Editing a nanobody against a bacterial DUF3630 family protein

The target is a bacterial DUF3630 family protein, with the sequence: MYVELEVDQEFAAICKQIKEENKSEAEWRLIESDSMFQTENYEGGFDATEMEFCFSYYDAAGREYWFQLPLAQVQEIAAGKSLKLYLREAEK

The starting nanobody, numbered sequentially along its chain, is: QVQLQESGGGSVQAGGSLKLSCAASGRISSIRRWGWFRQAPGQDREFVATISGIGYTYYADSVKGRFTISRDNAKNTGYLQMNSLKPEDTAVYYCAAKLSFRYSPIEEFDYWGQGTQVTVSS

The two are predicted to dock like this:
């Protein structure tokens, strides 16, 4: 089961930071553990196993959701494309 | 390769407090999530607490309200403040760290410390 969330300004800011690094997927793979991006309600970084960015979102109740985006979609969001995120509640 | 070292364990009377620290060293950059676990003699290792990179916390019911997990990102250090200690809290306490951003169950961690003994006497 997943929840839909519109890309907000907070998450778009993360996408802009990633785009500003100007790195290919291969370059992101090399610095996986150094690729942490954080805001008030979002955190995430590059997952070299899946070759995608992985993120957590925390709602007002403190529930953790996660979602994944390939670099290309991160770059589209940074460029202002309106996208829906498909979040999965974190497994406990 | 990452090494975790716990400190701050020891003996206290019931009702007392201790603060555990876990220092990360080696080829380390950012710690995604810190965790604390404990193991009493003859028991399975049990989850105690976890904290995310932005401060989201989750606690085992047995310690909720008495223990507080925290972290200092600049020092690559995790902490466990233990208050109102009970004899049943006696165990070896292990810290753990997750560096990968891949989704995993909340109790799954990449690196583990060697443990520090906490003894709570009546």
């Amino acid at each position: 089961m997943y929840v839909e969330l519109e890309v907000d300004q907070e998450f778009a800011a993360i996408c802009k930071q990633i785009k500003e690094e100007n790195k290919s997927e291969a370059e992101w793979r090399l610095i996986e553990s150094d690729s942490m991006f954080q805001t008030e309600n979002y955190e995430g970084g590059f997952d070299a196993t899946e070759m995608e960015f992985c993120f957590s979102y925390y709602d007002a109740a403190g529930r953790e959701y996660w979602f994944q985006l390939p670099l290309a979609q991160v770059q589209e969001i940074a460029a202002g494309k309106s996208l829906k995120l498909y979040l999965r509640e974190a497994e406990k | 390769q990452v090494q975790l070292q716990e400190s701050g364990g020891g003996s206290v009377q019931a009702g007392g407090s201790l603060k555990l620290s876990c220092a990360a060293s080696g080829r380390i950059s950012s710690i995604r999530r810190w965790g604390w676990f404990r193991q009493a003699p003859g028991q399975d290792r049990e989850f105690v607490a976890t904290i995310s990179g932005i401060g989201y916390t989750y606690y085992a019911d047995s310690v909720k309200g008495r223990f507080t997990i925290s972290r200092d990102n600049a020092k690559n250090t995790g902490y466990l403040q233990m208050n109102s200690l009970k004899p049943e809290d006696t165990a070896v306490y292990y810290c753990a760290a997750k560096l990968s951003f891949r989704y995993s169950p909340i109790e799954e961690f990449d690196y583990w410390g060697q443990g520090t003994q906490v003894t709570v006497s009546s």

All structures and binding effects described here are computed, and none has been measured.

Round 1 makes I54T in CDR2 and Y103R in CDR3. I54 lies against target Q38, N41, E43 and Y58, and Y103 against target W66. The complex is likely far looser than with the starting baseline. No reliable binding mode emerges, perhaps because both edits replace nonpolar surface facing aromatic rings with polar groups.

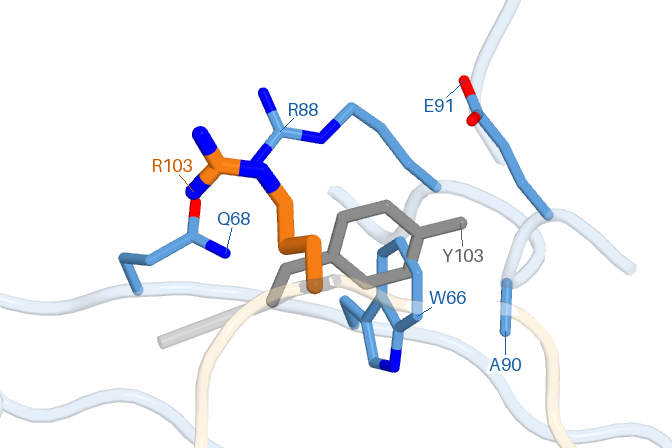
Y103R near target W66, R88 and E91, with the old side chain gray, the new one orange and target residues blue. Only one of the repeated predictions is pictured each time, with dashes for its possible hydrogen bonds; a bond that most other predictions lack is treated as absent in the text.

Round 2 combines Y56G, F101N and R102W. Y56 touches target Y58 and G62, F101 covers target M36, G44 and G45, and R102 meets target D47. After these edits, predicted affinity is much lower. The model cannot place the binder with confidence, plausibly because it loses two contacting rings and a positive charge beside an acid.

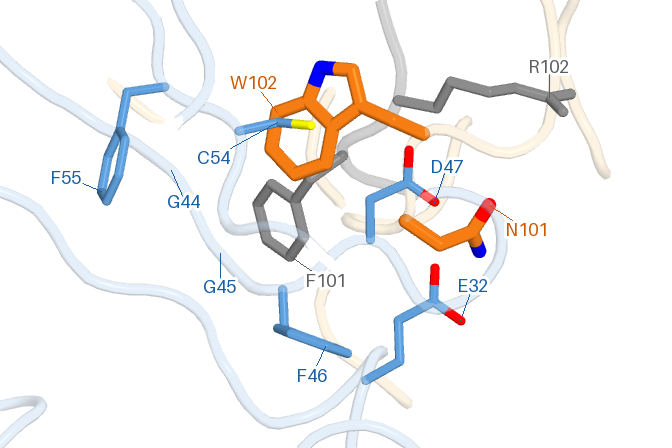
R102W and F101N overlaid on the baseline pose, near target G44, G45, D47 and C54.

Round 3 tests S30D in CDR1 with F101Y, both at residues touching target M36. Relative to the baseline, the variant probably binds far worse. Its placement is uncertain. A new charge or hydroxyl may be poorly accommodated beside the nonpolar methionine.

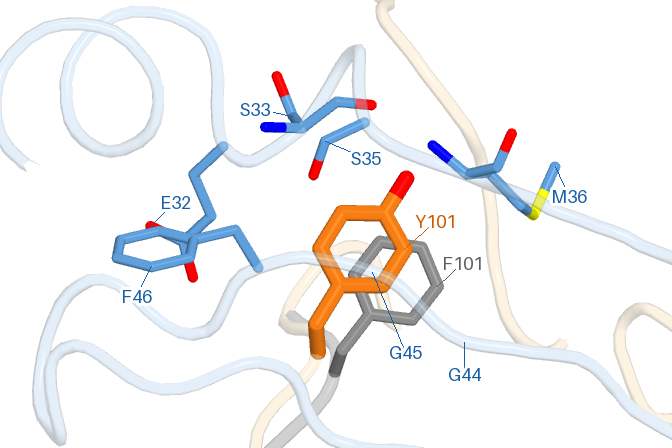
F101Y overlaid on the baseline pose, near target M36, G44 and G45.

Round 4 introduces S29M, R32A and P105D. S29 hydrogen-bonds to target S33 and D34, R32 bonds to target S56 and forms a salt bridge with target E64, and P105 grazes target E91. Predicted affinity improves, and this becomes the baseline. M29 and A32 make only faint contact, and D105 sits near the like-charged E91, so the edited residues do not explain the gain. Elsewhere, binder S100 bonds to target D47, and F101 trades target G45 for E43 and C54, suggesting that CDR3 settles more favorably.

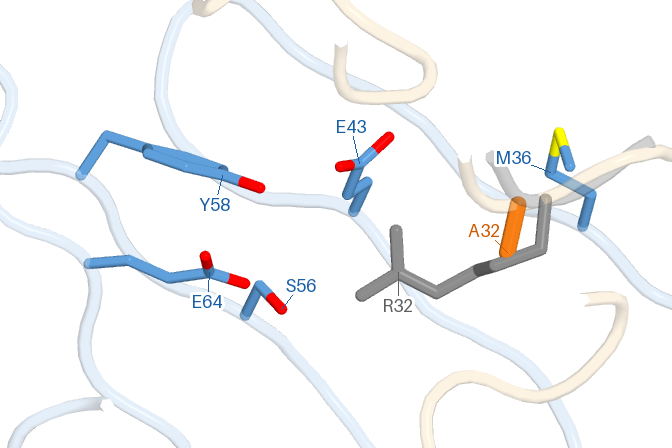
R32A near target M36, S56 and E64.

Round 5 makes I54N, Y103I and D105N. I54 holds its patch around target E43 and Y58, Y103 touches target W66 and R88, and D105 is close to target E91. The complex is likely much looser than the baseline's. No dependable structure results; any relief of charge repulsion may be outweighed by losing the nonpolar side chain at 54 or the ring at 103.

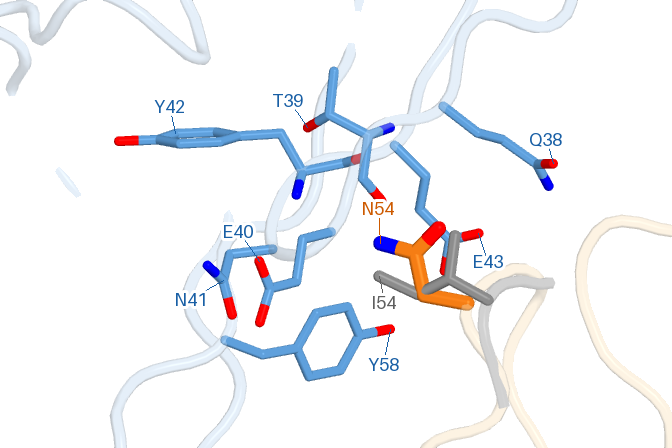
I54N overlaid on the baseline pose, near target Q38, N41, E43 and Y58.

Round 6 tries S52I, I54V and D105E. S52 and I54 both contact target Y58, while D105 neighbors target E91. With these edits, expected affinity falls sharply. The binding mode is unresolved. Isoleucine may crowd position 52, valine may underfill its site, and glutamate keeps the negative charge near E91.

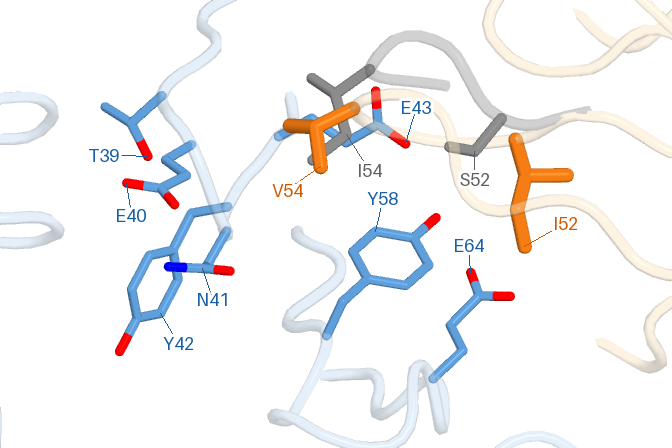
I54V and S52I overlaid on the baseline pose, near target N41, E43 and Y58.

Round 7 combines I54W, S100A and R102L. I54 sits between target Q38, N41, E43 and Y58; S100 hydrogen-bonds to target D47, and R102 pairs with that acid and touches target E50. The variant probably binds far worse than the baseline. It finds no convincing position, possibly because tryptophan is too bulky and D47 loses its polar partners.

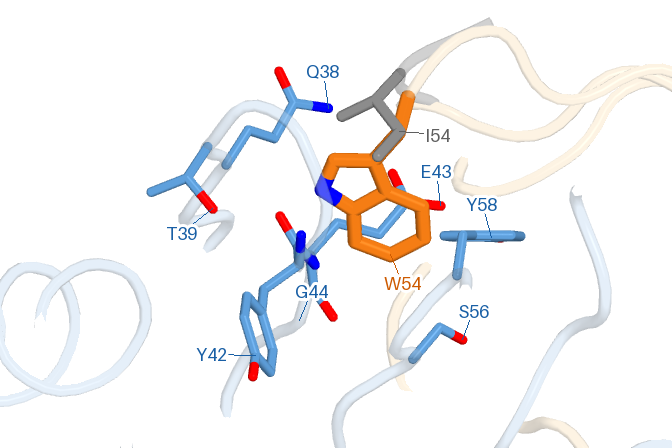
I54W overlaid on the baseline pose, near target Q38, E43 and Y58.

Round 8 introduces Y56Q, F101E and S104R. Y56 rests against target Y58 and G62, F101 against target M36, E43, G44 and C54, and S104 has no lasting contact. Predicted affinity worsens greatly. The modelled arrangement is unreliable. Glutamate in a largely nonpolar site bordered by E43 is a plausible cause, as is losing the ring at 56.

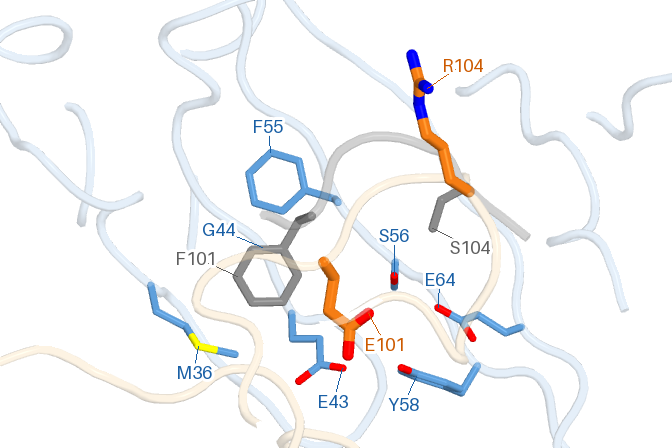
F101E and S104R near target M36, E43, G44 and E64.

Round 9 makes W34M in CDR1 and I106Y in CDR3. W34 has no persistent target contact, while I106 touches target K92 and shares a backbone hydrogen bond with target E91. The complex is likely tighter, and the variant becomes the baseline. M34 stays off the target and Y106 keeps the K92 contact. Y103 moves from target R88 to A90, and D105 no longer crowds E91. Reduced repulsion may help, but neither edit can be credited alone.

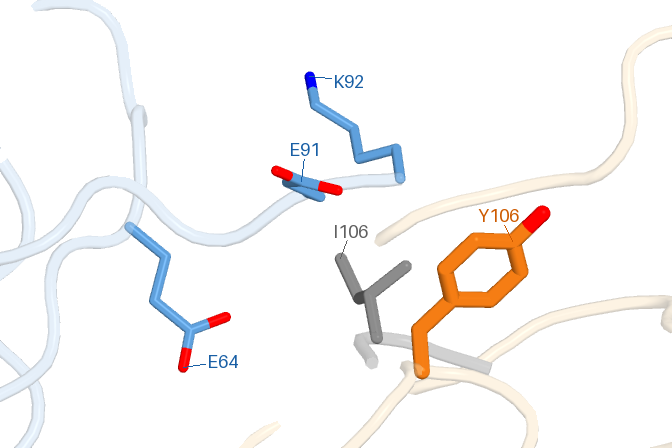
I106Y near target E64, E91 and K92.

Round 10 tests S30A, G53I and Y103G. S30 bonds to the backbone of target S33 and S35, and the G53 backbone to target E43. Y103 touches target W66 and A90 and bonds to the E91 backbone. After these edits, computed affinity is far lower. A30 loses the hydrogen bonds, and G103 scarcely reaches W66. I53 adds contact with target M36 and E43, and binder R102 and Y106 also gain contacts, but these apparently cannot offset the losses.

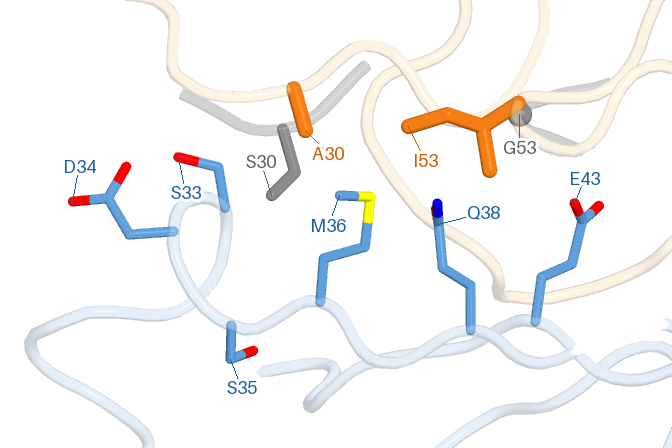
S30A and G53I near target S33, S35, M36 and E43.

Round 11 combines F101L, Y103L and Y106W, whose original rings meet the target around M36, W66 and K92, respectively. Relative to the baseline, this probably binds much worse. No trustworthy complex is obtained. All the replacements are hydrophobic, which suggests that shape matters as well as nonpolar character.

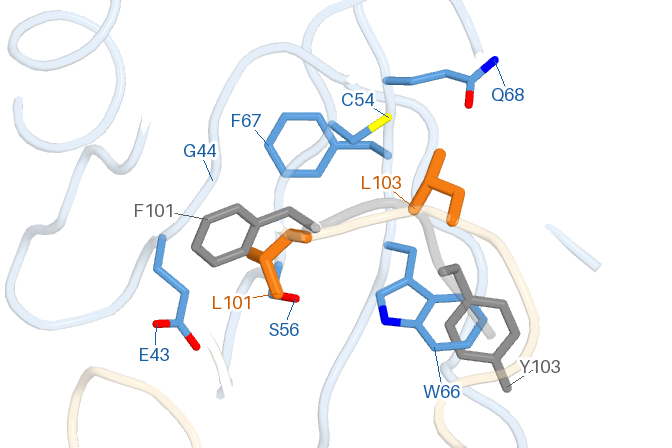
F101L and Y103L near target E43, G44, C54 and W66.

Round 12 makes M29T, S30G and Y106I. M29 touches target S33, S30 bonds to the target backbone at S33 and S35, and Y106 meets target K92. Predicted affinity is roughly maintained, and the baseline stays. T29 bonds to target D34, G30 makes only glancing contact, and I106 still reaches K92. The S30 bonds thus appear dispensable or replaceable, which points toward G53I or Y103G in round 10.

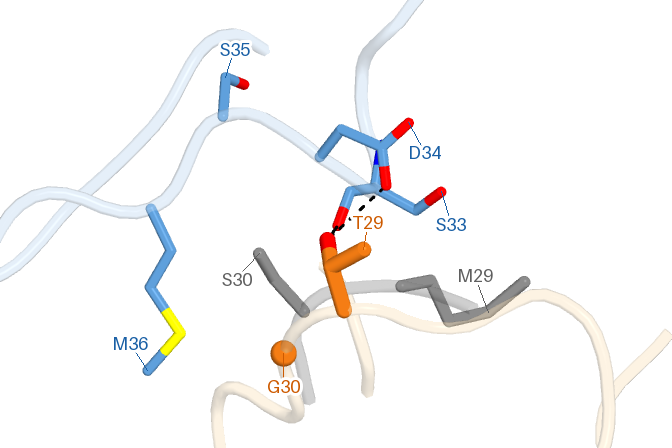
S30G and M29T near target S33, D34, S35 and M36.

Round 13 tries M29G, S100G and R102E. M29 contacts target S33, S100 bonds to target D47, and R102 forms a salt bridge with D47 while touching target E50. The complex is likely looser than the baseline's. Both glycines make little contact, E102 puts a negative charge beside D47, and binder S30 and Y103 lose bonds to the target backbone. Turning attraction into repulsion probably contributes.

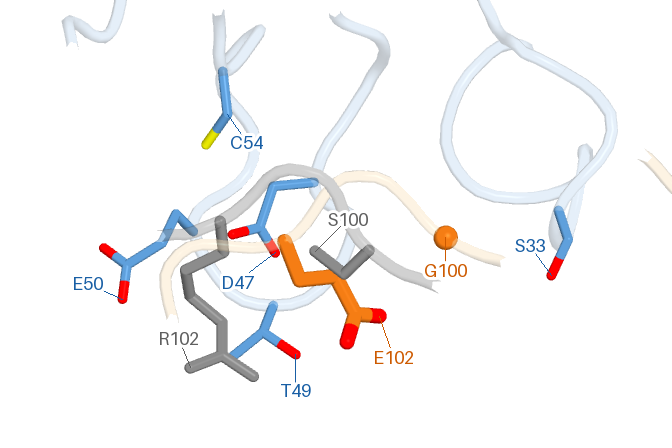
R102E and S100G near target S33, D47 and E50.

Round 14 introduces M29Y, I54H and Y56N. M29 lies against target S33, while I54 and Y56 both contact target Y58. With these edits, predicted affinity drops steeply. The binder's position is undetermined, perhaps because more polar side chains give Y58 poorer cover.

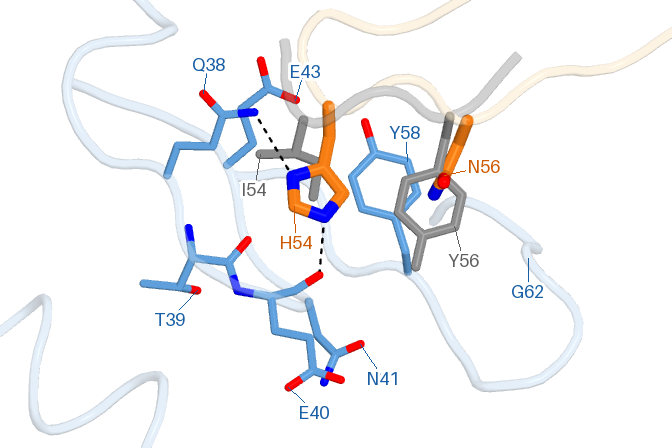
I54H and Y56N near target Q38, E43, Y58 and G62.

Round 15 combines S30L, S52R and G53Y. S30 bonds to the target backbone and touches target M36; S52 and the G53 backbone bond to target E43. The variant probably binds far worse than the baseline. The model settles on no clear arrangement. Although arginine complements E43 in charge, large residues may not fit where the loops approach so closely.

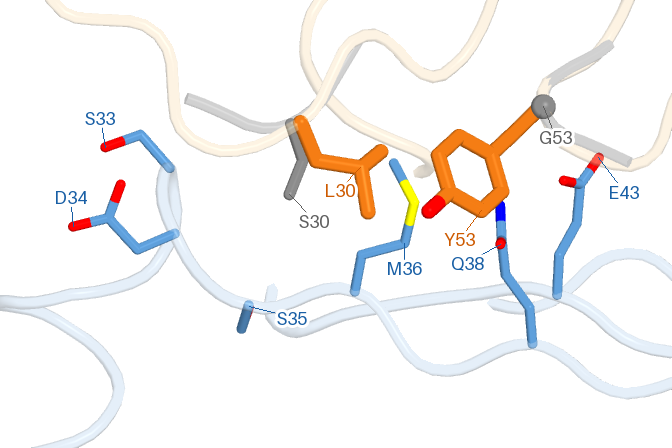
S30L and G53Y overlaid on the baseline pose, near target S33, M36 and E43.

Round 16 makes S52G and Y106A, at residues that bond to target E43 and touch target K92, respectively. Expected affinity worsens greatly. No credible binding mode remains, possibly because the edits remove both a hydroxyl partner for E43 and the bulk that meets K92.

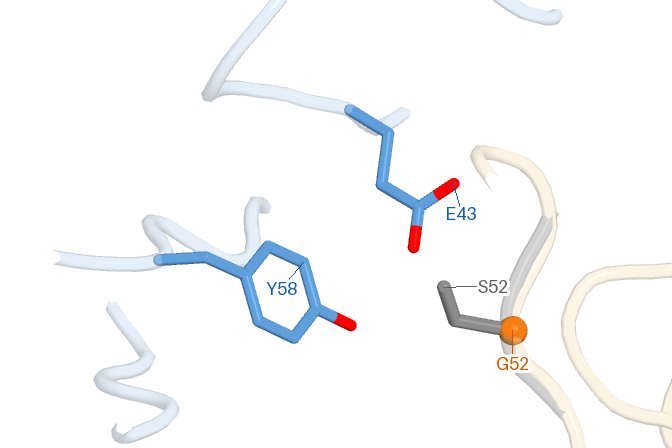
S52G overlaid on the baseline pose, near target E43 and Y58.

Round 17 tests I28T, Y106I and E107T. I28 brushes target S33 and D34, Y106 contacts target K92, and E107 has no stable contact. The complex is likely tighter, and the variant becomes the baseline. Neither threonine adds contact, but I106 touches target W66 and K92 and regains its backbone bond with target E91. Binder S52, F101 and R102 gain target Y58, G45 and C54, respectively, while Y103 loses A90 and E91. Y106I also appeared in the neutral round 12, so the threonines may matter, perhaps by removing a negative charge facing an acidic target.

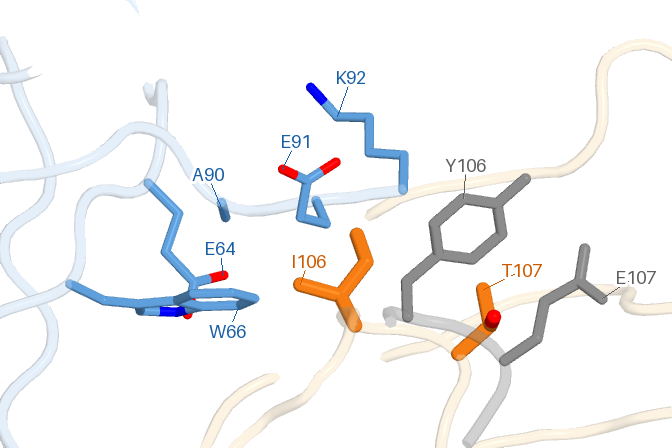
Y106I and E107T near target W66, E91 and K92.

Round 18 introduces R27K, I54N and D105N. R27 makes no consistent contact, I54 occupies its patch by target E43 and Y58, and D105 touches target E91 and K92. After these edits, predicted affinity is far lower. The placement is again uncertain. Round 5 shares both asparagine edits, and I54N is the likelier cause, since every variant altering I54 fares poorly.

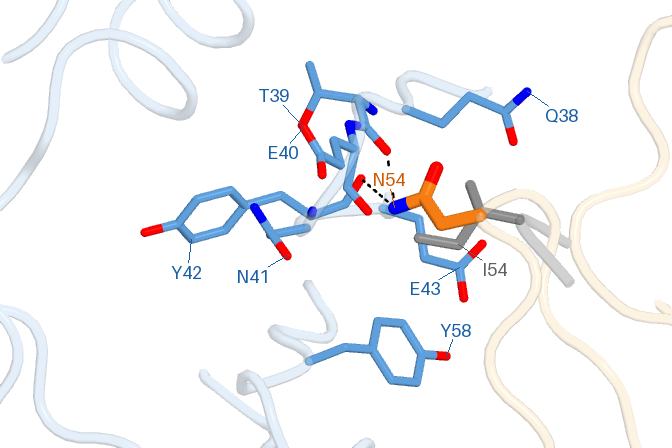
I54N near target Q38, N41, E43 and Y58.

Round 19 combines Y56L, Y58W and R102K. Y56 touches target Y58 and G62, binder Y58 meets target K92, and R102 forms salt bridges with target D47 and E50. Relative to the baseline, the variant probably binds much worse. The binder shifts, with L56 and W58 both against target Y58. K102 touches the acids without bridging them, and S52 loses its hydrogen bonds. Similar side-chain chemistry apparently does not preserve the geometry.

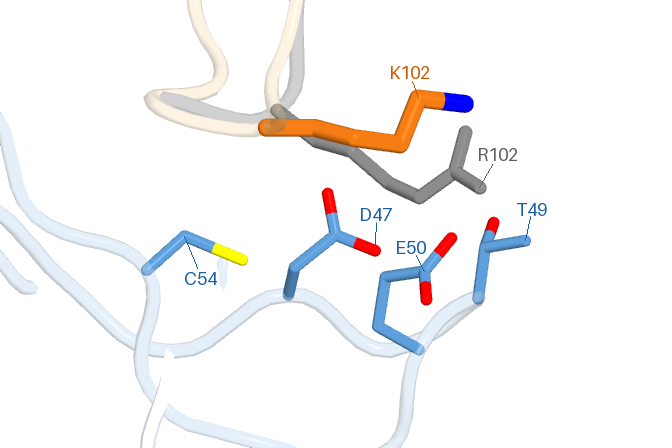
R102K near target D47, E50 and C54.

The best design comes from round 17 and carries I28T, S29M, R32A, W34M, P105D and E107T. It is predicted to bind far better than the start, with a confidently modelled interface. Its sequence is: QVQLQESGGGSVQAGGSLKLSCAASGRTMSIARMGWFRQAPGQDREFVATISGIGYTYYADSVKGRFTISRDNAKNTGYLQMNSLKPEDTAVYYCAAKLSFRYSDITEFDYWGQGTQVTVSS

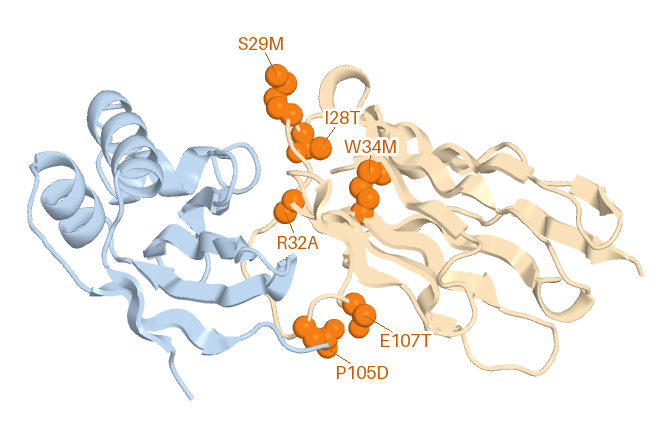
The final complex, with the target pale blue, the binder pale orange and side chains that differ from the start as orange spheres.

The predictions favor preserving the central contacts of CDR2 and CDR3, although grouped edits leave each position's role an inference. In CDR2, they favor a small hydrogen-bonding serine at 52 and glycine at 53 against target E43, isoleucine at 54 on the Q38, N41, E43 and Y58 patch, and tyrosine at 56 beside target Y58. In CDR3, they favor phenylalanine at 101 over target M36, G44, G45 and C54, arginine at 102 for target D47 and E50, and tyrosine at 103 against target W66. Position 106 accepts isoleucine or tyrosine beside target K92. Binder R33, never edited, retains its salt bridge to target E64.

The predicted gains come from peripheral edits in CDR1 and at 105 to 107. The predictions disfavor bulk at 52 and 53, acids at 101 and 102, and replacing I54, Y56, F101, R102 or Y103, even with similar residues.